A minibinder against the Holliday junction resolvase RecU

A phenylalanine on a beta strand, with tyrosine and methionine side chains nearby, marked the binding site on RecU, a Holliday junction resolvase from Clostridium. An 80-residue helical minibinder was modelled against this surface. Every structure and binding effect described here was predicted by computation, and none was measured in an experiment.

Target sequence, possibly a single domain of the protein: MSKNIGKVFEEEFKGSVNKEHFYYRFKDGTAAYNKDIENKNIRFQAKNICDCQVMARDKLFLLELKNTKGASLPFTNIKANQVEGLSNINHNKIKAYFIVCFRDKEKCYAVEAKLVKYFIDKATSRSIPQAWFKSNGIEIPMIKKRVRYKYDLELLFREVVESDN

Starting binder sequence: NEKEKKVAIEFAKEYLELVEELEKENPELLETVKNRMFQVMKKLIKKYGLEKYFKVEVFEDGVSAEELKNILKKFLKLMQ

This is the structural model for those sequences.
Amino acid sequence: MSKNIGKVFEEEFKGSVNKEHFYYRFKDGTAAYNKDIENKNIRFQAKNICDCQVMARDKLFLLELKNTKGASLPFTNIKANQVEGLSNINHNKIKAYFIVCFRDKEKCYAVEAKLVKYFIDKATSRSIPQAWFKSNGIEIPMIKKRVRYKYDLELLFREVVESDN
Amino acid sequence: NEKEKKVAIEFAKEYLELVEELEKENPELLETVKNRMFQVMKKLIKKYGLEKYFKVEVFEDGVSAEELKNILKKFLKLMQ
Repeated sequence: MSKNIGKVFEEEFKGSVNKEHFYYRFKDGTAAYNKDIENKNIRFQAKNICDCQVMARDKLFLLELKNTKGASLPFTNIKANQVEGLSNINHNKIKAYFIVCFRDKEKCYAVEAKLVKYFIDKATSRSIPQAWFKSNGIEIPMIKKRVRYKYDLELLFREVVESDN
Repeated sequence: NEKEKKVAIEFAKEYLELVEELEKENPELLETVKNRMFQVMKKLIKKYGLEKYFKVEVFEDGVSAEELKNILKKFLKLMQ
């Protein structure tokens, strides 16, 4: 049995975060309701809109990690609540990105969640092609280390900071 | 260890600054992210054995912005 490649990607991503940055992987959660929902005394608990966060360069990165085979990311691999939740973030210190690894192509891209939503809203197709990520994203260099990859996340964080200028 | 403790302190300071900034500039965005920030803080509180200083089950899986700020300030006070 081959190993779950999505889990491998997540472990590789975590291992690529500089130890001076703060990484946290969110647990999967459900929509939060307290016992008084019928009385409209709701303490809101946000659904998990992404897999993880990284605090780097005075920015909070909220990240959805996707690993896909082939040259496109199928819409079936994209959760609607993650697209909606992440795409609604508009702040210079909170950055919402999809990180998509086309592992068999050895290409990894970071794309703003707003752009992913824009593509999905206008698409007549059922997937996002790799070429779109290349054109609209930041390529994260992949460096092979024996059996795993390391991702140049410092390049990503720097590019995001510089684009905000 | 001392290096990890230093990173956690700096992280909590950055979190507090972000919460304070969002409270003034974008309170709806703060409402979107505050419970995730709290999940992170719960993990840090447990990691450093500080649960007893955060005594009450006020936080049933969510926090108000004021509660989150108080958690961050208290965490920083205890860690320094």

Each step introduced one or two mutations into the parent sequence, meaning the best binder up to that point, and was judged against it.

1. L22W put tryptophan in place of Leu22, on the binder's first helix, which rested against the target's His91 and Ile94. The variant was predicted to bind far worse. It could not be placed reliably on the target, so no new contacts could be read, but the indole ring was plausibly too bulky for the space that leucine occupied. Leu22 stayed.

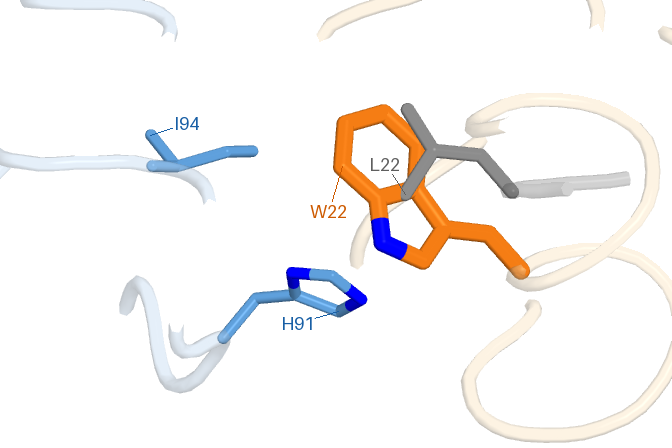
L22W beside the target's His91 and Ile94, with the old side chain in gray, the new one in orange and target residues in blue. The close-ups each come from a single predicted structure, whose polar contacts are dashed; the discussion ignores those that don't recur across predictions.

2. K42M, on the second helix, was paired with V56F, in a loop; neither Lys42 nor Val56 had steady contact with the target. According to the model, the pair likely enhanced binding. The binder shifted, and Met42 settled against the target's Tyr33, Ile37 and Ile42, while Phe56 had no steady partner. The binder's Asn35 and Phe38 also reached target Phe44, and its Arg36 gained a hydrogen bond to target Asn48. Methionine's fit to a nonpolar patch was a reasonable explanation, although neither mutation was tested alone. Both entered the parent sequence.

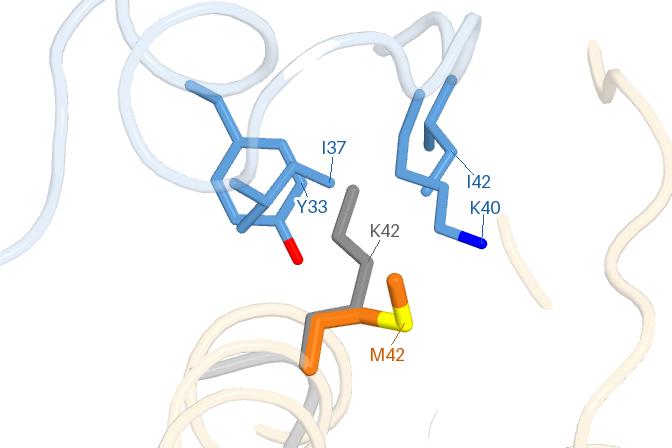
K42M with the target's Tyr33, Ile37, Lys40 and Ile42, the old binder laid onto the new pose.

3. V40W enlarged Val40, a second-helix residue lying against the target's Phe22 and Tyr24. Predicted binding deteriorated sharply, and no dependable complex emerged. A small side chain probably let the helix approach these aromatic rings closely, whereas tryptophan would have held it away. The mutation was dropped.

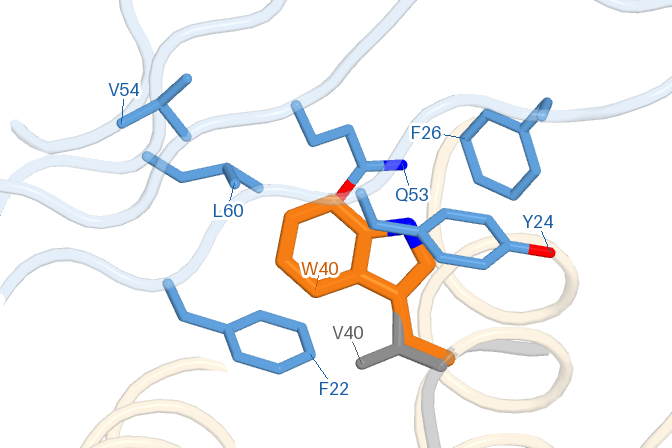
V40W among target residues including Phe22, Tyr24 and Phe26.

4. Y15H changed Tyr15, on the first helix, which hydrogen-bonded to the target's Gln53 and leaned on its Leu60. In the model, the variant performed far worse than the parent sequence, and its position on the target was uncertain. Histidine can also form hydrogen bonds, but its shorter, more polar side chain may have been unable to serve both partners. Tyr15 was retained.

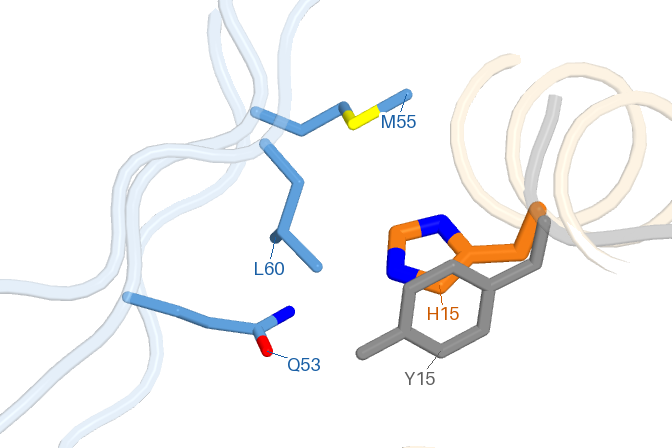
Y15H with the target's Gln53, Met55 and Leu60.

5. F11Y and L22T altered the first helix together. Phe11 had touched the target's Phe22 and Met55, and Leu22 the target's His91 and Ile94. The predicted direction for binding was steeply downward, with no trustworthy placement of the binder. Each mutation brought a hydroxyl group to a largely nonpolar contact, which is costly when the group loses water and finds no partner. Either or both could have been responsible, and neither was kept.

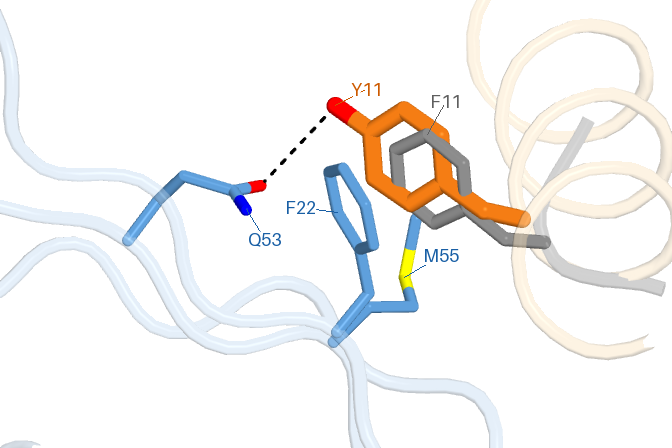
F11Y with the target's Phe22, Gln53 and Met55.

6. Y15N exchanged the binder's Tyr15, the partner of target Gln53 and Leu60, for asparagine. The computed interface was much weaker, and its geometry remained unresolved. Taken with the histidine result, this suggested that a polar group alone was insufficient and that tyrosine's reach and broad ring mattered. The parent sequence stood.

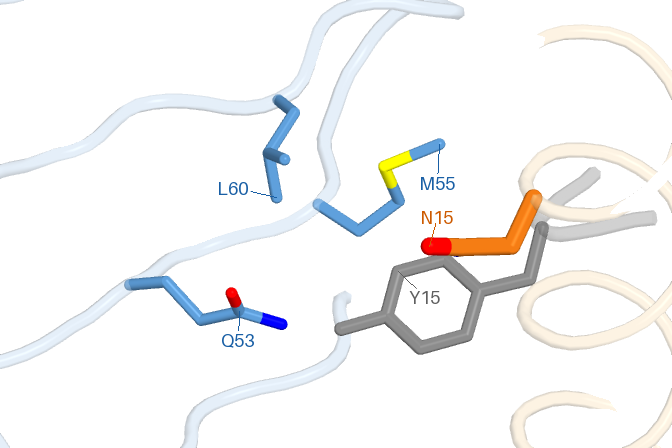
Y15N with the target's Gln53, Met55 and Leu60.

7. E21W was combined with F38V. Glu21, on the first helix, lay along target Lys93 and formed a salt bridge with it, while Phe38, on the second, touched the target's Ile42 and Phe44. The model indicated that the pair likely diminished binding greatly, and it offered no reliable arrangement to inspect. Loss of the charge pair, crowding by tryptophan and loss of aromatic packing were all possible causes. Both mutations were discarded.

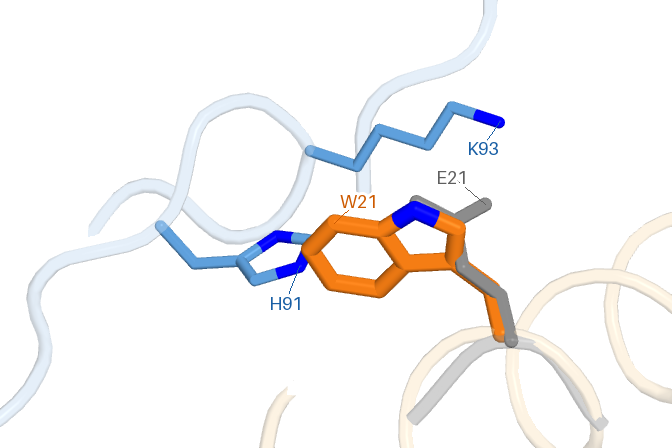
E21W near the target's His91 and Lys93, the variant laid onto the earlier design's pose.

8. N26K replaced Asn26, in the loop between the first two helices, which only grazed the target's Asn90 and His91. Binding probably improved, according to the prediction. Lys26 donated a hydrogen bond to the backbone of target Asn90, presumably because its longer chain could reach the carbonyl oxygen. That gain apparently outweighed the packing lost between binder Gln39 and target Tyr33, binder Met42 and target Ile37, and binder Val58 and target Arg43. N26K was carried forward.

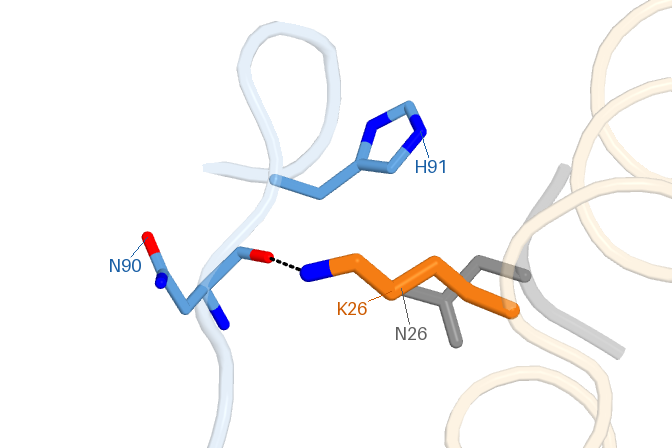
N26K with the target's Asn90 and His91.

9. E21M removed the charge from the binder's Glu21, which at this stage hydrogen-bonded to target His91 as well as pairing with target Lys93. The variant performed worse than the parent sequence in the calculation. Met21 still touched both residues but made neither polar interaction. The binder also lost the hydrogen bonds from Lys26 to target Asn90 and from Gln39 to target Tyr24, despite some new packing elsewhere. Nonpolar contact seemed a poor substitute for a carboxylate beside lysine, and Glu21 stayed.

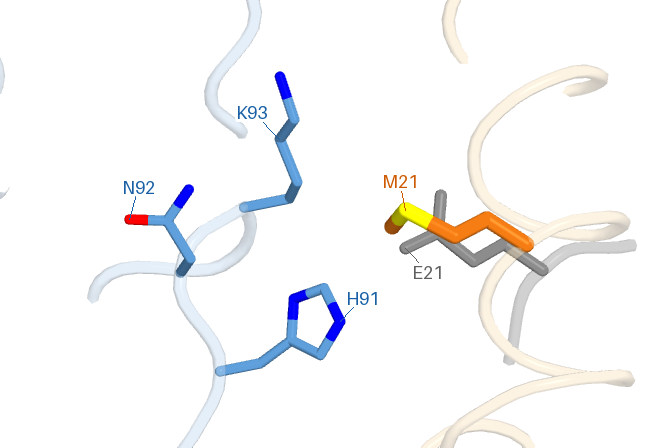
E21M with the target's His91, Asn92 and Lys93.

10. R36M changed Arg36, on the second helix, which lay against the target's Phe26, Asn48 and Ile49 and hydrogen-bonded to the backbone of its Lys47. Predicted binding moved strongly upward. Met36 gave up that bond but kept the same packing partners. Meanwhile, binder Gln39 gained a hydrogen bond to target Asn48, and binder Val7 and Val40 reached target Phe22 and Phe26, respectively. A flexible, uncharged chain probably suited this rather hydrophobic spot, avoiding the cost of stripping water from arginine. R36M joined the parent sequence.

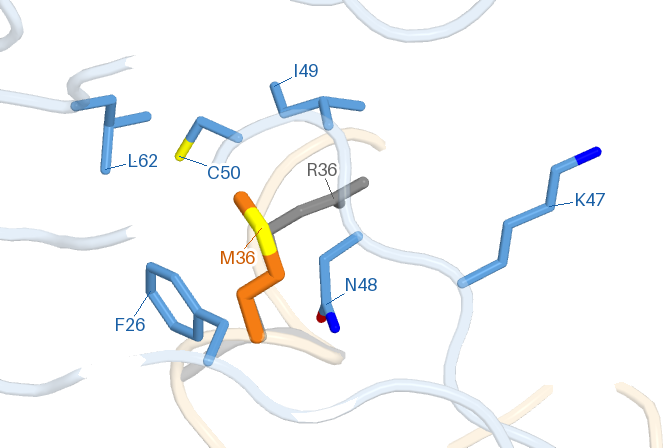
R36M among target residues including Phe26, Lys47, Asn48 and Ile49.

11. F56L trimmed the binder's loop residue Phe56, which by now rested on the target's Ile37 and Ile42. The variant was predicted to bind about as well as before. Leu56 only brushed the isoleucines, suggesting that close packing here contributed little. The parent sequence kept Phe56.

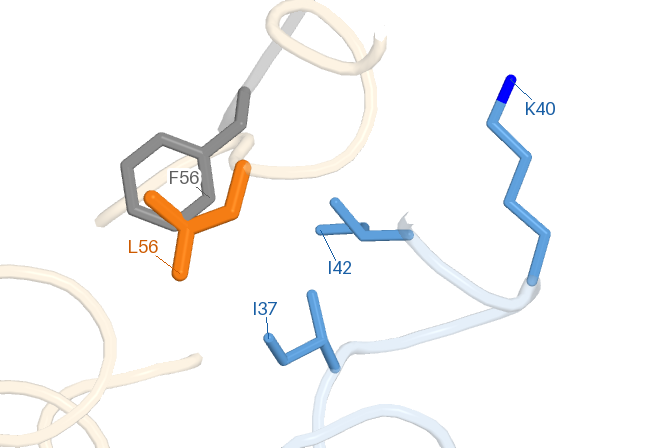
F56L with the target's Ile37, Lys40 and Ile42.

12. F59Y added a hydroxyl to Phe59, a binder loop residue in contact with target Arg43. By the model's account, this likely had no appreciable effect on binding. Tyr59 made only glancing contact with target Phe44, so the earlier contact with arginine was perhaps dispensable. The mutation was not adopted.

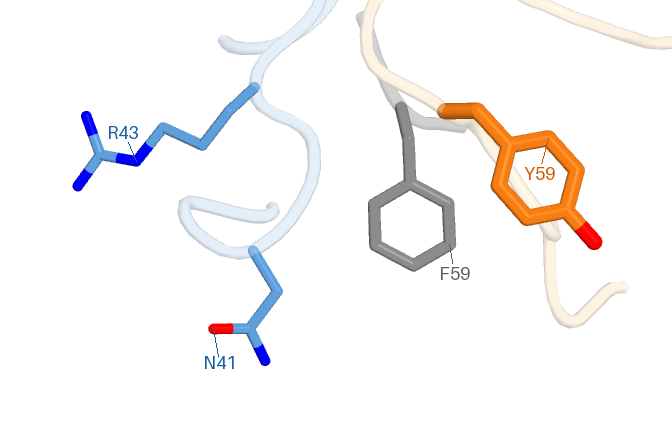
F59Y with the target's Asn41 and Arg43.

13. E14S shortened Glu14, on the first helix, which touched target Met55 and sat near the like charge of target Asp58. Modelled binding persisted essentially unchanged. Ser14 kept the methionine contact and removed the pairing of negative charges. That repulsion may have been weak, as it often is where water screens the charges. Glu14 remained.

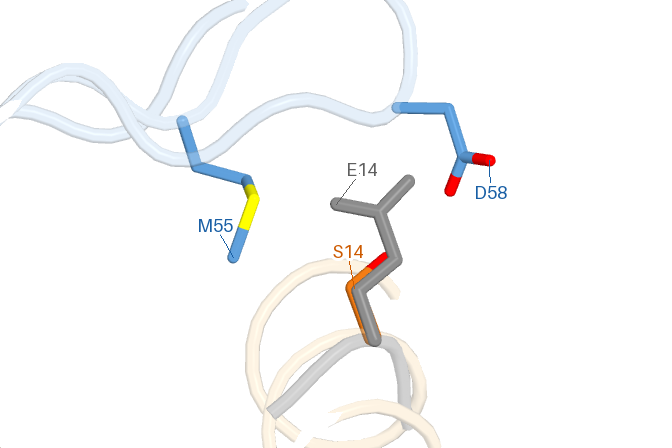
E14S with the target's Met55 and Asp58.

14. L22Y placed tyrosine where the binder's Leu22 met the target's His91 and Ile94. The variant's predicted performance was far below that of the parent sequence. Tyr22 touched only His91, and the binder shifted. Its Tyr15 lost packing against target Gln53 and Met55, and its Leu18 left target Leu60. New contacts, including a salt bridge from binder Lys3 to target Glu20, did not compensate. As with tryptophan, a large ring seemed not to fit, here disturbing contacts farther along the helix. Leu22 was kept.

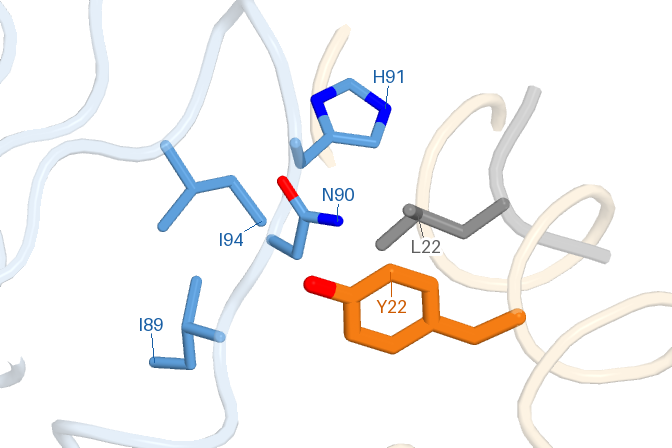
L22Y with the target's Ile89, Asn90, His91 and Ile94.

15. M36F substituted phenylalanine for the binder's Met36, which nestled against the target's Phe26, Asn48 and Ile49. The computed direction for binding was downward. Phe36 kept those partners and added target Lys47, but binder Gln39 lost its hydrogen bond to target Asn48, and binder Val40 parted from target Phe26. The rigid ring may have made its own contact at its neighbours' expense. Met36 stayed.

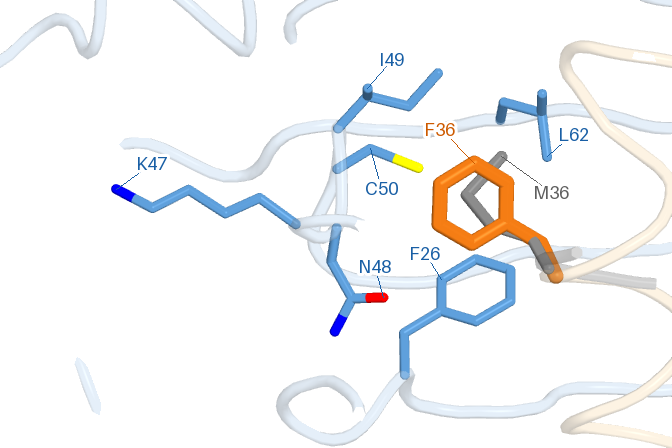
M36F among target residues including Phe26, Lys47, Asn48 and Ile49.

16. K43D was made together with I71V. Lys43, on the second helix, lay against target Tyr24, while Ile71, on the third, had no steady target contact. The variant was predicted to bind much as the parent sequence did. Asp43 stayed against Tyr24, hydrogen-bonded to it and formed a salt bridge with target Lys27, while binder Gln39 lost its packing against that lysine. Val71 likewise lacked a steady partner. The contacts alone did not explain why the new polar bonds brought no benefit. Neither mutation was carried forward.

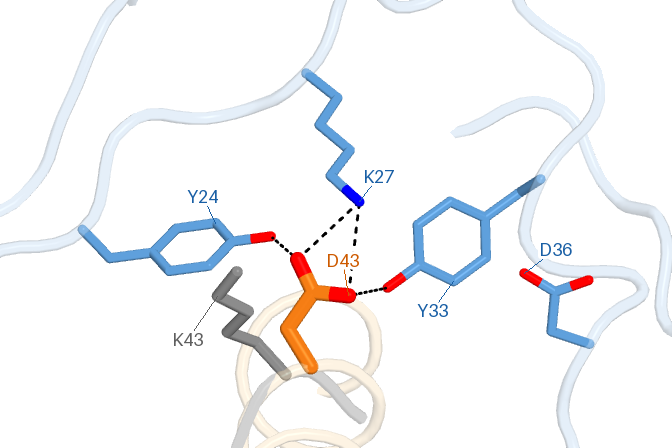
K43D with the target's Tyr24, Lys27, Tyr33 and Asp36.

The best design overall was the parent sequence established in step 10. It carried N26K, R36M, K42M and V56F, formed a confidently modelled interface, and was predicted to bind far better than the starting design.

Final binder sequence: NEKEKKVAIEFAKEYLELVEELEKEKPELLETVKNMMFQVMMKLIKKYGLEKYFKFEVFEDGVSAEELKNILKKFLKLMQ

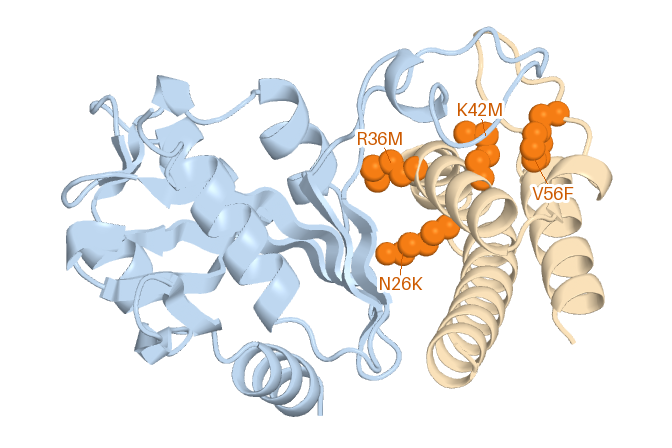
The whole final complex, with the target in pale blue, the binder in pale orange and the side chains that differ from the start as orange spheres.

The predictions favored a binder with two helices fitted closely to the target's hydrophobic strands and adjoining loops. On the first helix, they preferred tyrosine at position 15, reaching target Gln53 and Leu60, and leucine at 22, against target His91 and Ile94. Binder Phe11 covered target Phe22 and Met55, though it was never varied alone. On the second helix, they preferred flexible, uncharged methionine at 36, by target Phe26 and Ile49, and compact valine at 40, over target Phe22 and Tyr24. Methionine at 42, facing target Tyr33 and Ile37, was favored as part of a pair with Phe56.

Around this core, the predictions favored glutamate at binder position 21, opposite target Lys93, and lysine at 26, within reach of the backbone of target Asn90. Binder positions 14, 43, 56, 59 and 71 tolerated the mutations tried without clear gain. The changes to avoid, on this computed evidence, were aromatic rings at 22, 36 or 40, shorter polar residues at 15, and a nonpolar residue at 21.